Designing a nanobody against a MaoC-like protein

The target is a MaoC-like domain-containing protein from Paracoccaceae: MTLQDGSVLPLIEKTLTPVDLMAYGAATWDWYACHYNDAAARDLGLPAPFVDGQMWGAWFARQLRAHFGPQAFVKAMKLRYHAMCFAGDHVICSGVIGRVQQRNDGHELEVTQQIEKSGTRVATCTSVVLLPKHSALKEGLRT

The starting nanobody, numbered sequentially along its chain, is: QVQLVESGGGLVQPGRSLRLSCAASGYISGNTLMAWYRQAPGKQRELVASISSRGYTDYADSVKGRFTISRDNGKNTVYLQMNSLKPEDTAVYYCNVNRNGYWGQGTQVTVSS

Computed backbone of the complex, before any changes:
């Protein structure tokens, strides 16, 4: 785990399937048909079911948790949505640690993340992540 | 620390070819998006091409059909084959990992008679 300013997070990439969109809807109880039904999407003039933008928030949170571990606290996330994304699209989620501030109780990190498809920005997120001091937490767990 | 080292730039005549290479040294955890950007004097830096660890590529419209990006995941190395070079391709070419992440120092490509 790297805490230095400018460090990159491991990339997440996937070609989206209708199943991916349906699985998110099931997990959040979001059954709006245009997210998983071709006919509903066509009725709106869209080429395919489109991604619920809240799904990107879950992807950003997953990337943060995977990199910083379960002891990290995501204090804030500021999301912006820039473009629609559909089943069949290949998406890439990337992230970079921006500012690292030392605190008495650990580190405060600013992380910037984005989702893109075909070089086009789909969604962005700026997050504040709190990491407790590693040695203090390890000592507490060993008691 | 990660260092990106570009090579293969130079002066060539219009219509000729060059092959750029960029090797990443140091540890980069996980999958990466590797890219080439370029910046001509007085212009903003622009994306030329990018390639993901899984081989998905994107190209600027101005280079489609002439340039080919490729990578060797085992060596953390990205290449740019530049064919049919034009004077407007003259720029400093920069290697990049993960967009806002790591940057190389750049290599000059000059296309002139």
């Amino acid at each position: 785990m790297t805490l230095q300013d400018g460090s990159v997070l491991p990339l997440i990439e996937k070609t989206l399937t209708p199943v991916d969109l349906m699985a998110y809807g099931a997990a959040t109880w979001d059954w709006y048909a245009c997210h998983y039904n071709d006919a509903a999407a066509r009725d709106l003039g869209l080429p395919a079911p489109f991604v619920d933008g809240q799904m990107w928030g879950a992807w950003f949170a997953r990337q943060l948790r995977a990199h910083f571990g379960p002891q990290a606290f995501v204090k804030a996330m500021k999301l912006r949505y820039h473009a629609m994304c559909f089943a069949g699209d290949h998406v890439i989620c990337s992230g970079v640690i921006g500012r690292v501030q030392q605190r008495n109780d650990g580190h405060e990190l600013e992380v910037t993340q984005q989702i893109e498809k075909s070089g086009t920005r789909v969604a962005t997120c700026t997050s504040v992540v709190l990491l407790p001091k590693h040695s203090a937490l390890k000592e507490g767990l060993r008691t | 620390q990660v260092q990106l080292v570009e090579s293969g730039g130079g002066l060539v005549q219009p219509g000729r070819s060059l092959r750029l290479s960029c090797a990443a040294s140091g540890y980069i955890s996980g999958n990466t998006l590797m890219a080439w950007y370029r910046q001509a004097p007085g212009k903003q830096r622009e994306l030329v091409a990018s390639i993901s660890s899984r081989g998905y590529t994107d190209y600027a419209d101005s280079v489609k059909g002439r340039f080919t990006i490729s990578r060797d995941n085992g060596k953390n190395t990205v290449y740019l084959q530049m064919n049919s070079l034009k004077p407007e391709d003259t720029a400093v070419y920069y290697c990049n990992v993960n967009r806002n992440g790591y940057w190389g120092q750049g290599t000059q490509v000059t296309v002139s008679s």

All structures and binding outcomes here are computational predictions, and none comes from a laboratory measurement.

What does Ser53Glu do in the nanobody's CDR2 loop? It is computed to be unfavorable, so the starting sequence stays. Ser53 only grazes target Glu13, and with glutamate the binder has no reliable docked position. Repulsion between neighboring negative charges is a plausible cause.

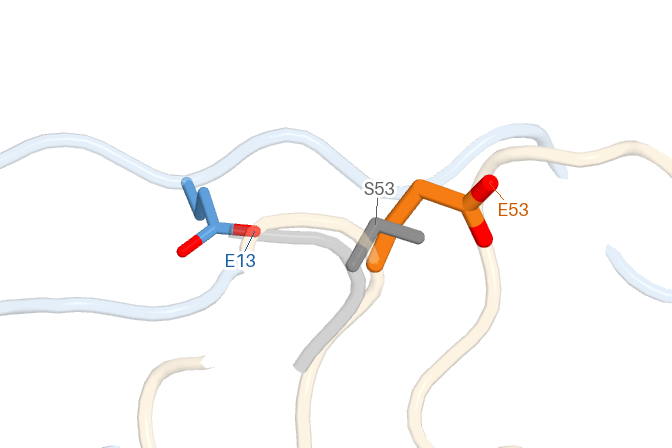
Ser53Glu beside target Glu13, with the old side chain in gray, the new one in orange and target residues in blue. Dashes in these pictures mark polar contacts in a single prediction; the text counts only contacts that most of the models share.

How does Gly30Val fare in CDR1? The computed effect is neutral, and glycine stays. Gly30 brushes target Pro10, while valine finds no lasting contact. Elsewhere, binder Asp58 loses its hydrogen bond to the backbone of target Gly119, at no apparent cost.

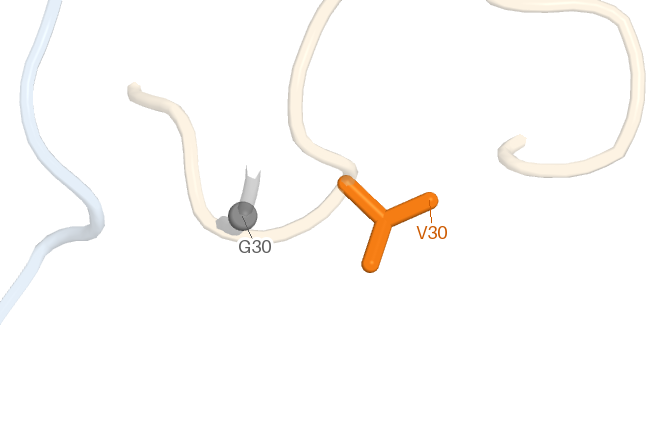
Gly30Val, with the old binder laid onto the new pose and no target residue near enough to draw.

What about Gly101Val in CDR3? This mutation is computed to be unfavorable and is dropped. Gly101 lightly touches target Gly6, Val8 and Val96, whereas the valine variant cannot be placed with confidence. A side chain that branches so near the backbone may fit this loop poorly.

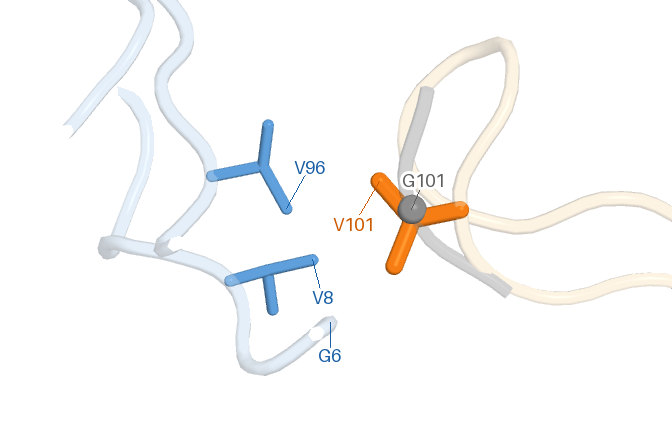
Gly101Val with target Gly6, Val8 and Val96.

What happens when Arg54Asp reverses a charge in CDR2? The result is computed to be unfavorable, and arginine remains. Arg54 rests against target Glu13, but aspartate leaves the binding arrangement uncertain. It probably puts a negative charge too close to that glutamate.

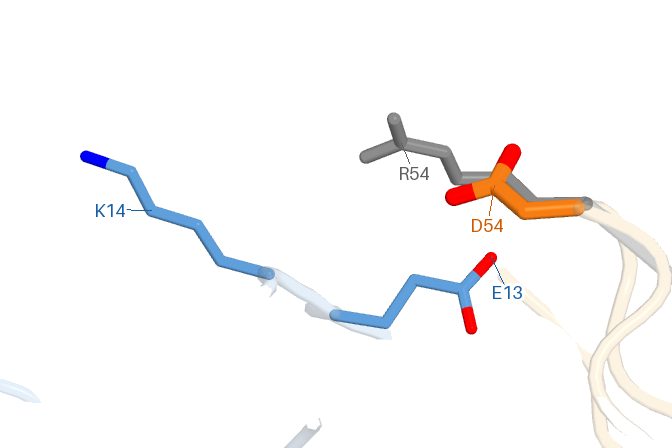
Arg54Asp laid onto the earlier design's pose, with target Glu13 and Lys14.

Does Asn31Phe in CDR1 make a difference? It is computed to be neutral and is not kept. Both residues hydrogen bond to target Leu11 backbone to backbone, which needs no particular side chain. Phenylalanine also lies against target Pro10 and Leu11, but the added contact brings no predicted gain.

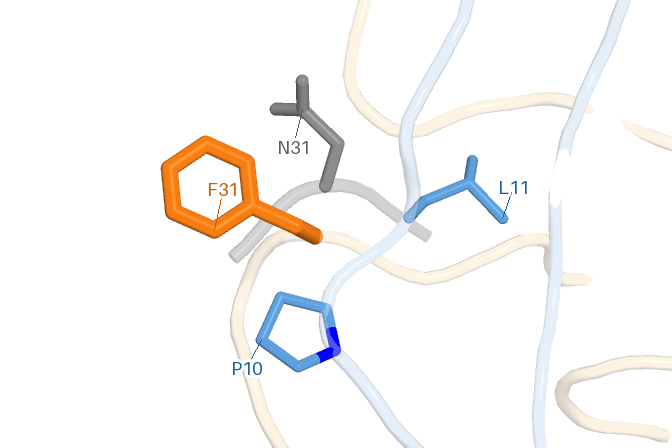
Asn31Phe with target Pro10 and Leu11.

How does CDR2 respond to Tyr56Gln? The swap is computed to be unfavorable, so tyrosine stays. Tyr56 leans on target His90, and the glutamine variant has no dependable pose. A flexible amide is probably a poor substitute for a flat ring against histidine.

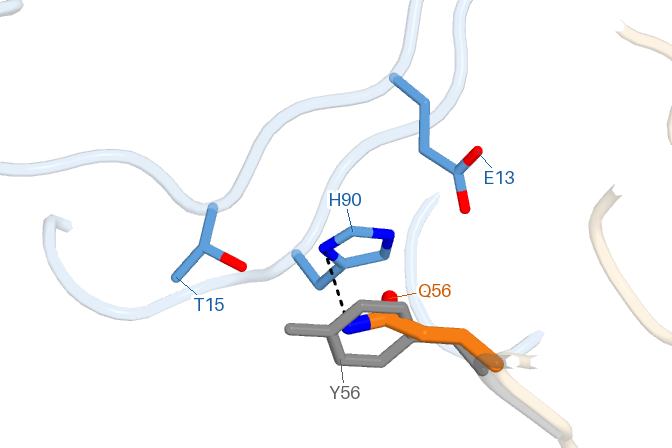
Tyr56Gln with target Glu13, Thr15 and His90.

What comes of Arg99His in CDR3? It is computed to be favorable, and this variant becomes the best design so far. Arginine's salt bridge with target Glu116 gives way to a hydrogen bond from histidine, and binder Val97 gains contact with target Val8. The more compact residue may let the loop sit closer while keeping a polar partner for the glutamate.

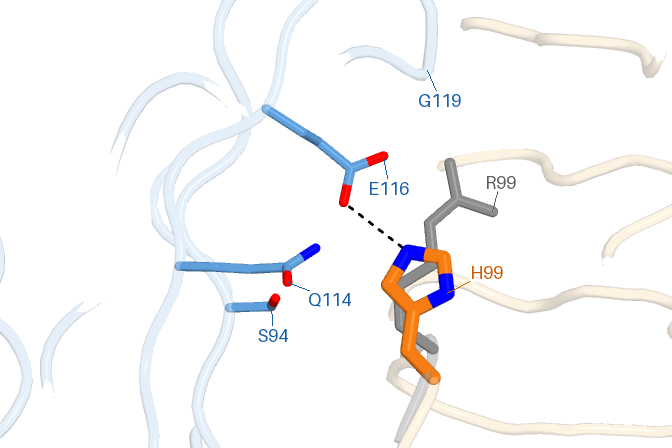
Arg99His with target Ser94, Gln114, Glu116 and Gly119.

Next door, what does Asn100Phe do? It is computed to be strongly unfavorable and is discarded. Asn100 sits against target Val96, but with phenylalanine no trustworthy complex emerges. Although valine is a hydrophobic neighbor, there may be too little room for a ring.

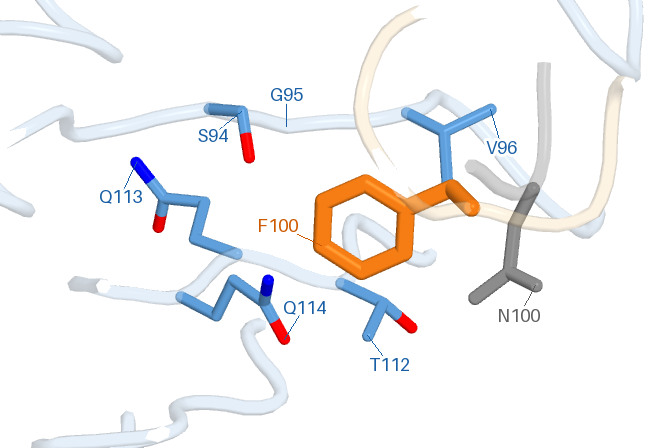
Asn100Phe with target Ser94, Gly95, Val96 and Gln114.

What is the effect of Asp58Asn in CDR2? This round is computed to be favorable, and Asn58 joins His99 in the best design so far. Asparagine keeps the contact with target Ser118 but loses the hydrogen bond to the backbone of target Gly119, while binder Asn31 settles against target Leu11. The contacts do not clearly explain the gain, though shedding a negative charge may help on a surface carrying several acidic residues.

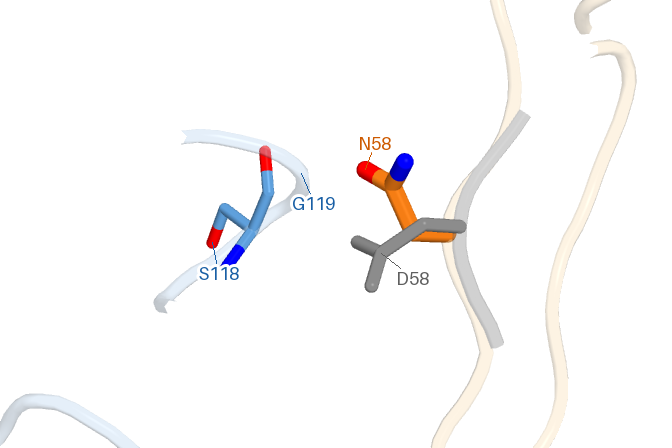
Asp58Asn with target Ser118 and Gly119.

How does Gly101Tyr fare in CDR3? The mutation is computed to be favorable and is carried forward. Glycine has no steady contact by now, whereas tyrosine lies against target Val96 and Gly98 and hydrogen bonds to the backbone of target Gly6 and Ile97. Binder Tyr27 gains a backbone hydrogen bond with target Val8, binder Ile28 packs against the same residue, and binder His99 bonds to target Gln114. Unlike valine, tyrosine offers a long reach and a polar tip, which may explain the difference.

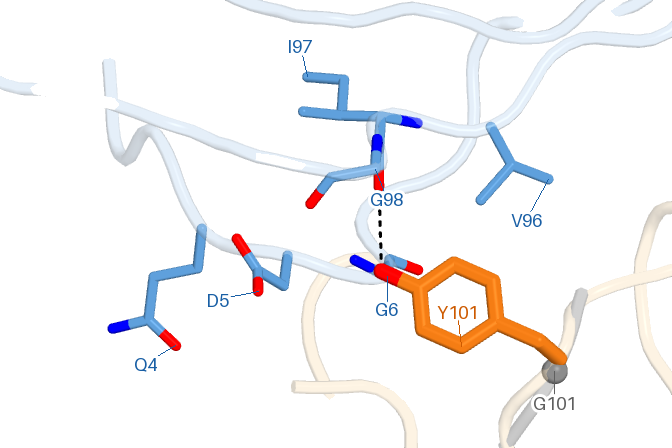
Gly101Tyr with target Gly6, Val96, Ile97 and Gly98.

What does Asn100Phe do with Tyr101 beside it? Again it is computed to be strongly unfavorable, and asparagine stays. Asn100 now hydrogen bonds to the backbone of target Gly6 as well as touching target Val96, while the phenylalanine variant has no settled pose. The same outcome in both backgrounds suggests that this spot suits a small polar residue.

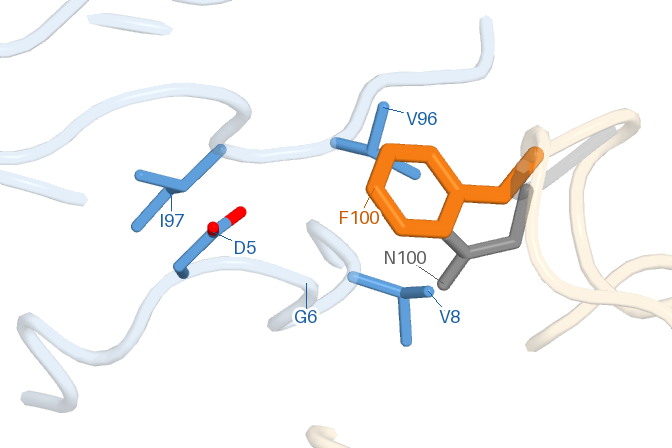
Asn100Phe with target Asp5, Gly6, Val8, Val96 and Ile97.

Back in CDR2, what about Tyr56Pro? Proline is computed to be highly unfavorable and is set aside. The ring that rests on target His90 is gone, and the docking becomes uncertain. Proline also restricts the backbone, which could add to the penalty.

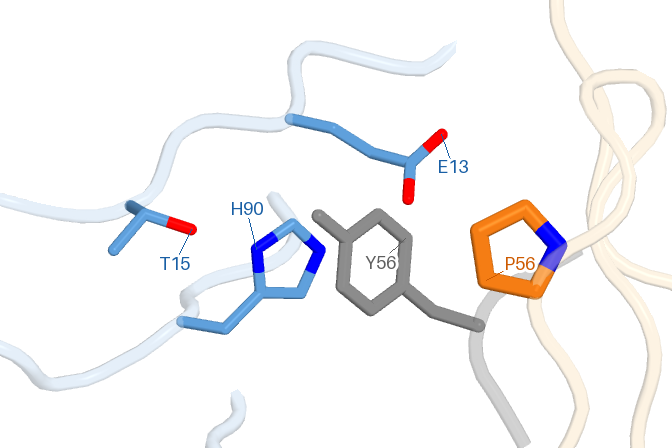
Tyr56Pro with target Glu13, Thr15 and His90.

And how does Tyr56Ser compare with the best design so far? It too is computed to be highly unfavorable, with no reliable pose, so Tyr56 remains. Serine has a hydroxyl but lacks the ring that meets target His90. With glutamine, proline and serine all faring worse, that aromatic contact is the likeliest common thread.

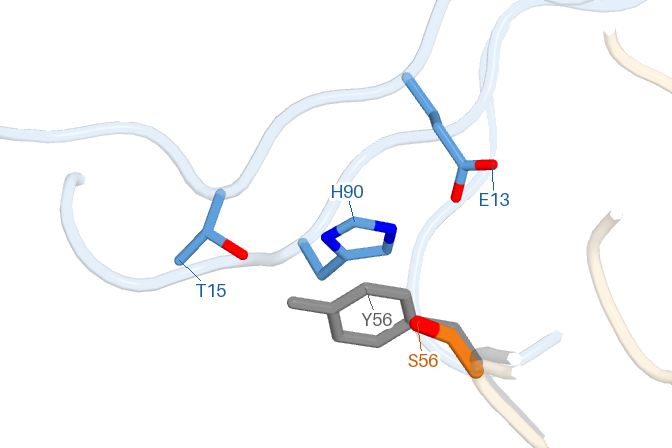
Tyr56Ser laid onto the earlier design's pose, with target Glu13, Thr15 and His90.

What follows from Asn98Tyr in CDR3? The change is computed to be very unfavorable and is not adopted. Asn98 nestles against target Val8 and Ser94 and hydrogen bonds to the backbone of target Leu9 and Gly95. The tyrosine variant cannot be docked convincingly, probably because a bulky ring neither fits this space nor reproduces the amide's bonds.

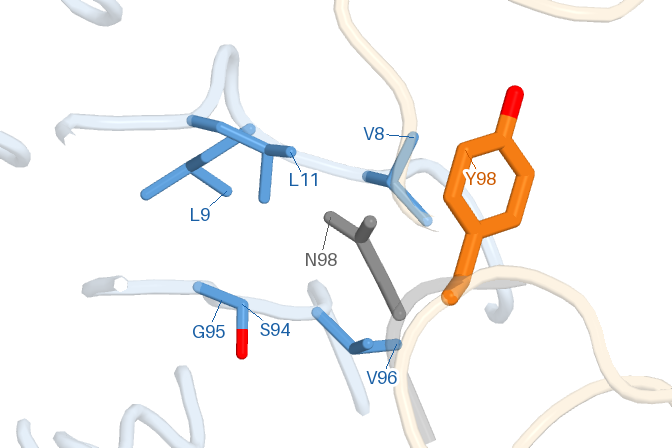
Asn98Tyr with target Val8, Leu9, Ser94 and Gly95.

What does Thr32Val do in CDR1? It is computed to be favorable and enters the best design so far. Both residues only skim target Val8 and Leu11, so the contact changes lie elsewhere. Binder Asn31 gains packing with target Pro10 and another hydrogen bond to the backbone of target Leu11, and binder Tyr101 meets target Gly6 more closely. Binder Tyr27 loses its contact with target Ser7 and its backbone bond to target Val8. Exchanging a hydroxyl for a methyl may subtly reseat the loop.

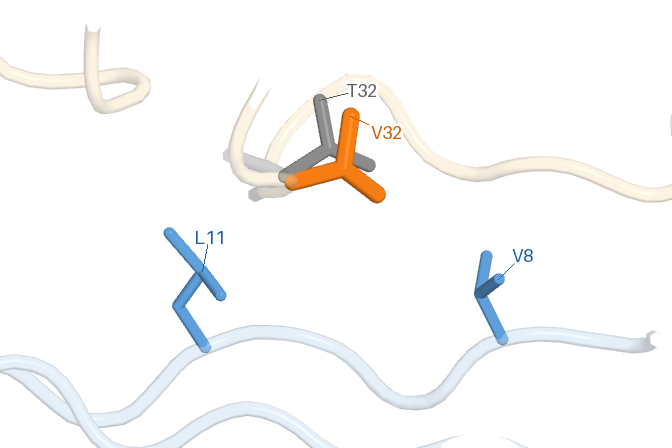
Thr32Val with target Val8 and Leu11.

Does Gly30Ser in CDR1 change anything? Its computed effect is neutral, and glycine is retained. Neither residue holds a steady contact with the target. Together with the valine result, this suggests that position 30 contributes little to the interface.

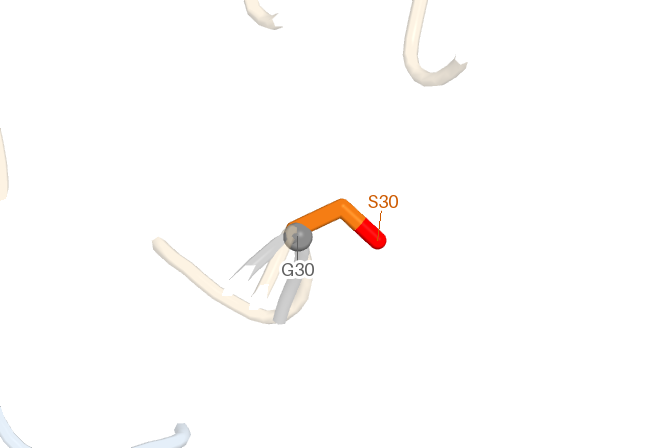
Gly30Ser, with no target residue near enough to draw.

How does Arg54Leu fare in CDR2? It is computed to be neutral, so Arg54 stays. Both residues pack against target Glu13 and form a backbone-mediated hydrogen bond with it, and in the variant binder Ser52 also touches target Ile92. The positive charge therefore seems dispensable, and the earlier trouble with aspartate more likely reflects its negative charge or poorer packing.

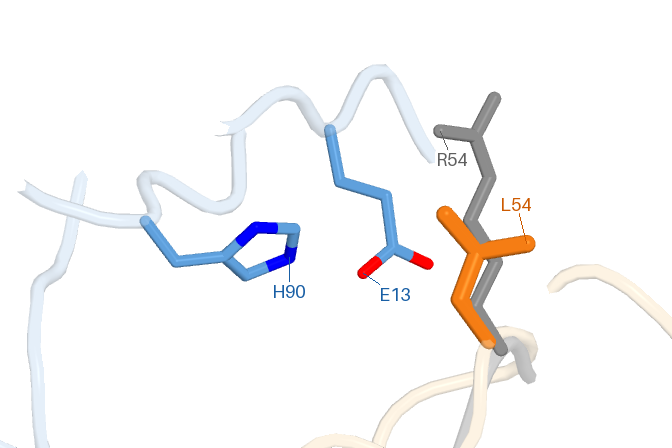
Arg54Leu with target Glu13 and His90.

What about Ser53Asp, one position earlier? This is computed to be unfavorable, and serine is kept. Ser53 now hydrogen bonds to target Glu13, while aspartate merely grazes target Leu11 and Glu13. Like glutamate at this position, it replaces a hydrogen bond donor with a charge that probably repels the target's own.

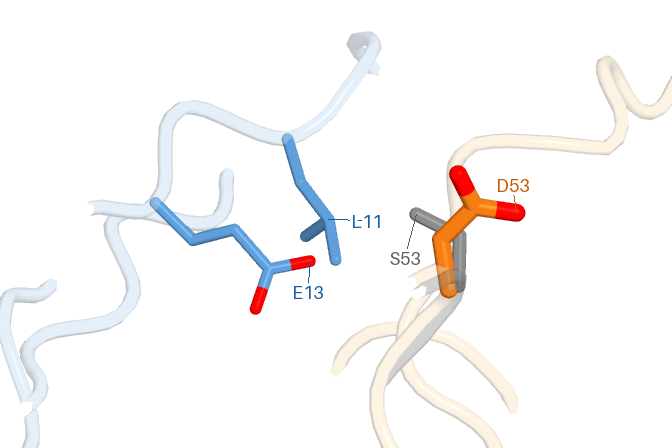
Ser53Asp with target Leu11 and Glu13.

The best design overall carries Thr32Val + Asp58Asn + Arg99His + Gly101Tyr. It is computed to be far more favorable than the start, and its interface is predicted with confidence.

Its sequence is: QVQLVESGGGLVQPGRSLRLSCAASGYISGNVLMAWYRQAPGKQRELVASISSRGYTNYADSVKGRFTISRDNGKNTVYLQMNSLKPEDTAVYYCNVNHNYYWGQGTQVTVSS

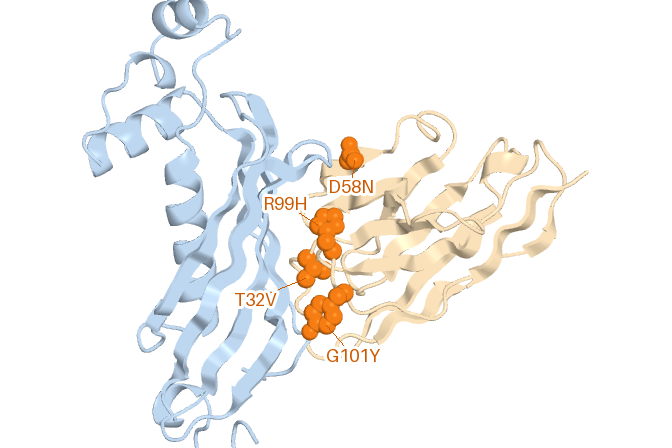
The whole final complex, with the target in pale blue, the binder in pale orange and side chains that differ from the start as orange spheres.

So what does this target want from a binder? In CDR3, the predictions favor small amides at Asn98 and Asn100, which bond to the backbone of target Leu9, Gly95 and Gly6. They favor histidine over arginine at binder position 99, facing target Gln114 and Glu116, and tyrosine at binder position 101, lying across target Gly6, Val96 and Gly98.

In CDR2, they favor hydroxyl donors at Ser52 and Ser53 for target Glu13, arginine or leucine at binder position 54, the ring of Tyr56 against target His90, and neutral Asn58 beside target Ser118. In CDR1, Asn31 holds target Leu11 largely through backbone bonding, valine is preferred to threonine at binder position 32, and position 30 tolerates both substitutions tried.

The modelled choices to avoid in the binder are acidic residues at 53 and 54, bulky rings at 98 and 100, valine at 101, and giving up the aromatic ring at 56.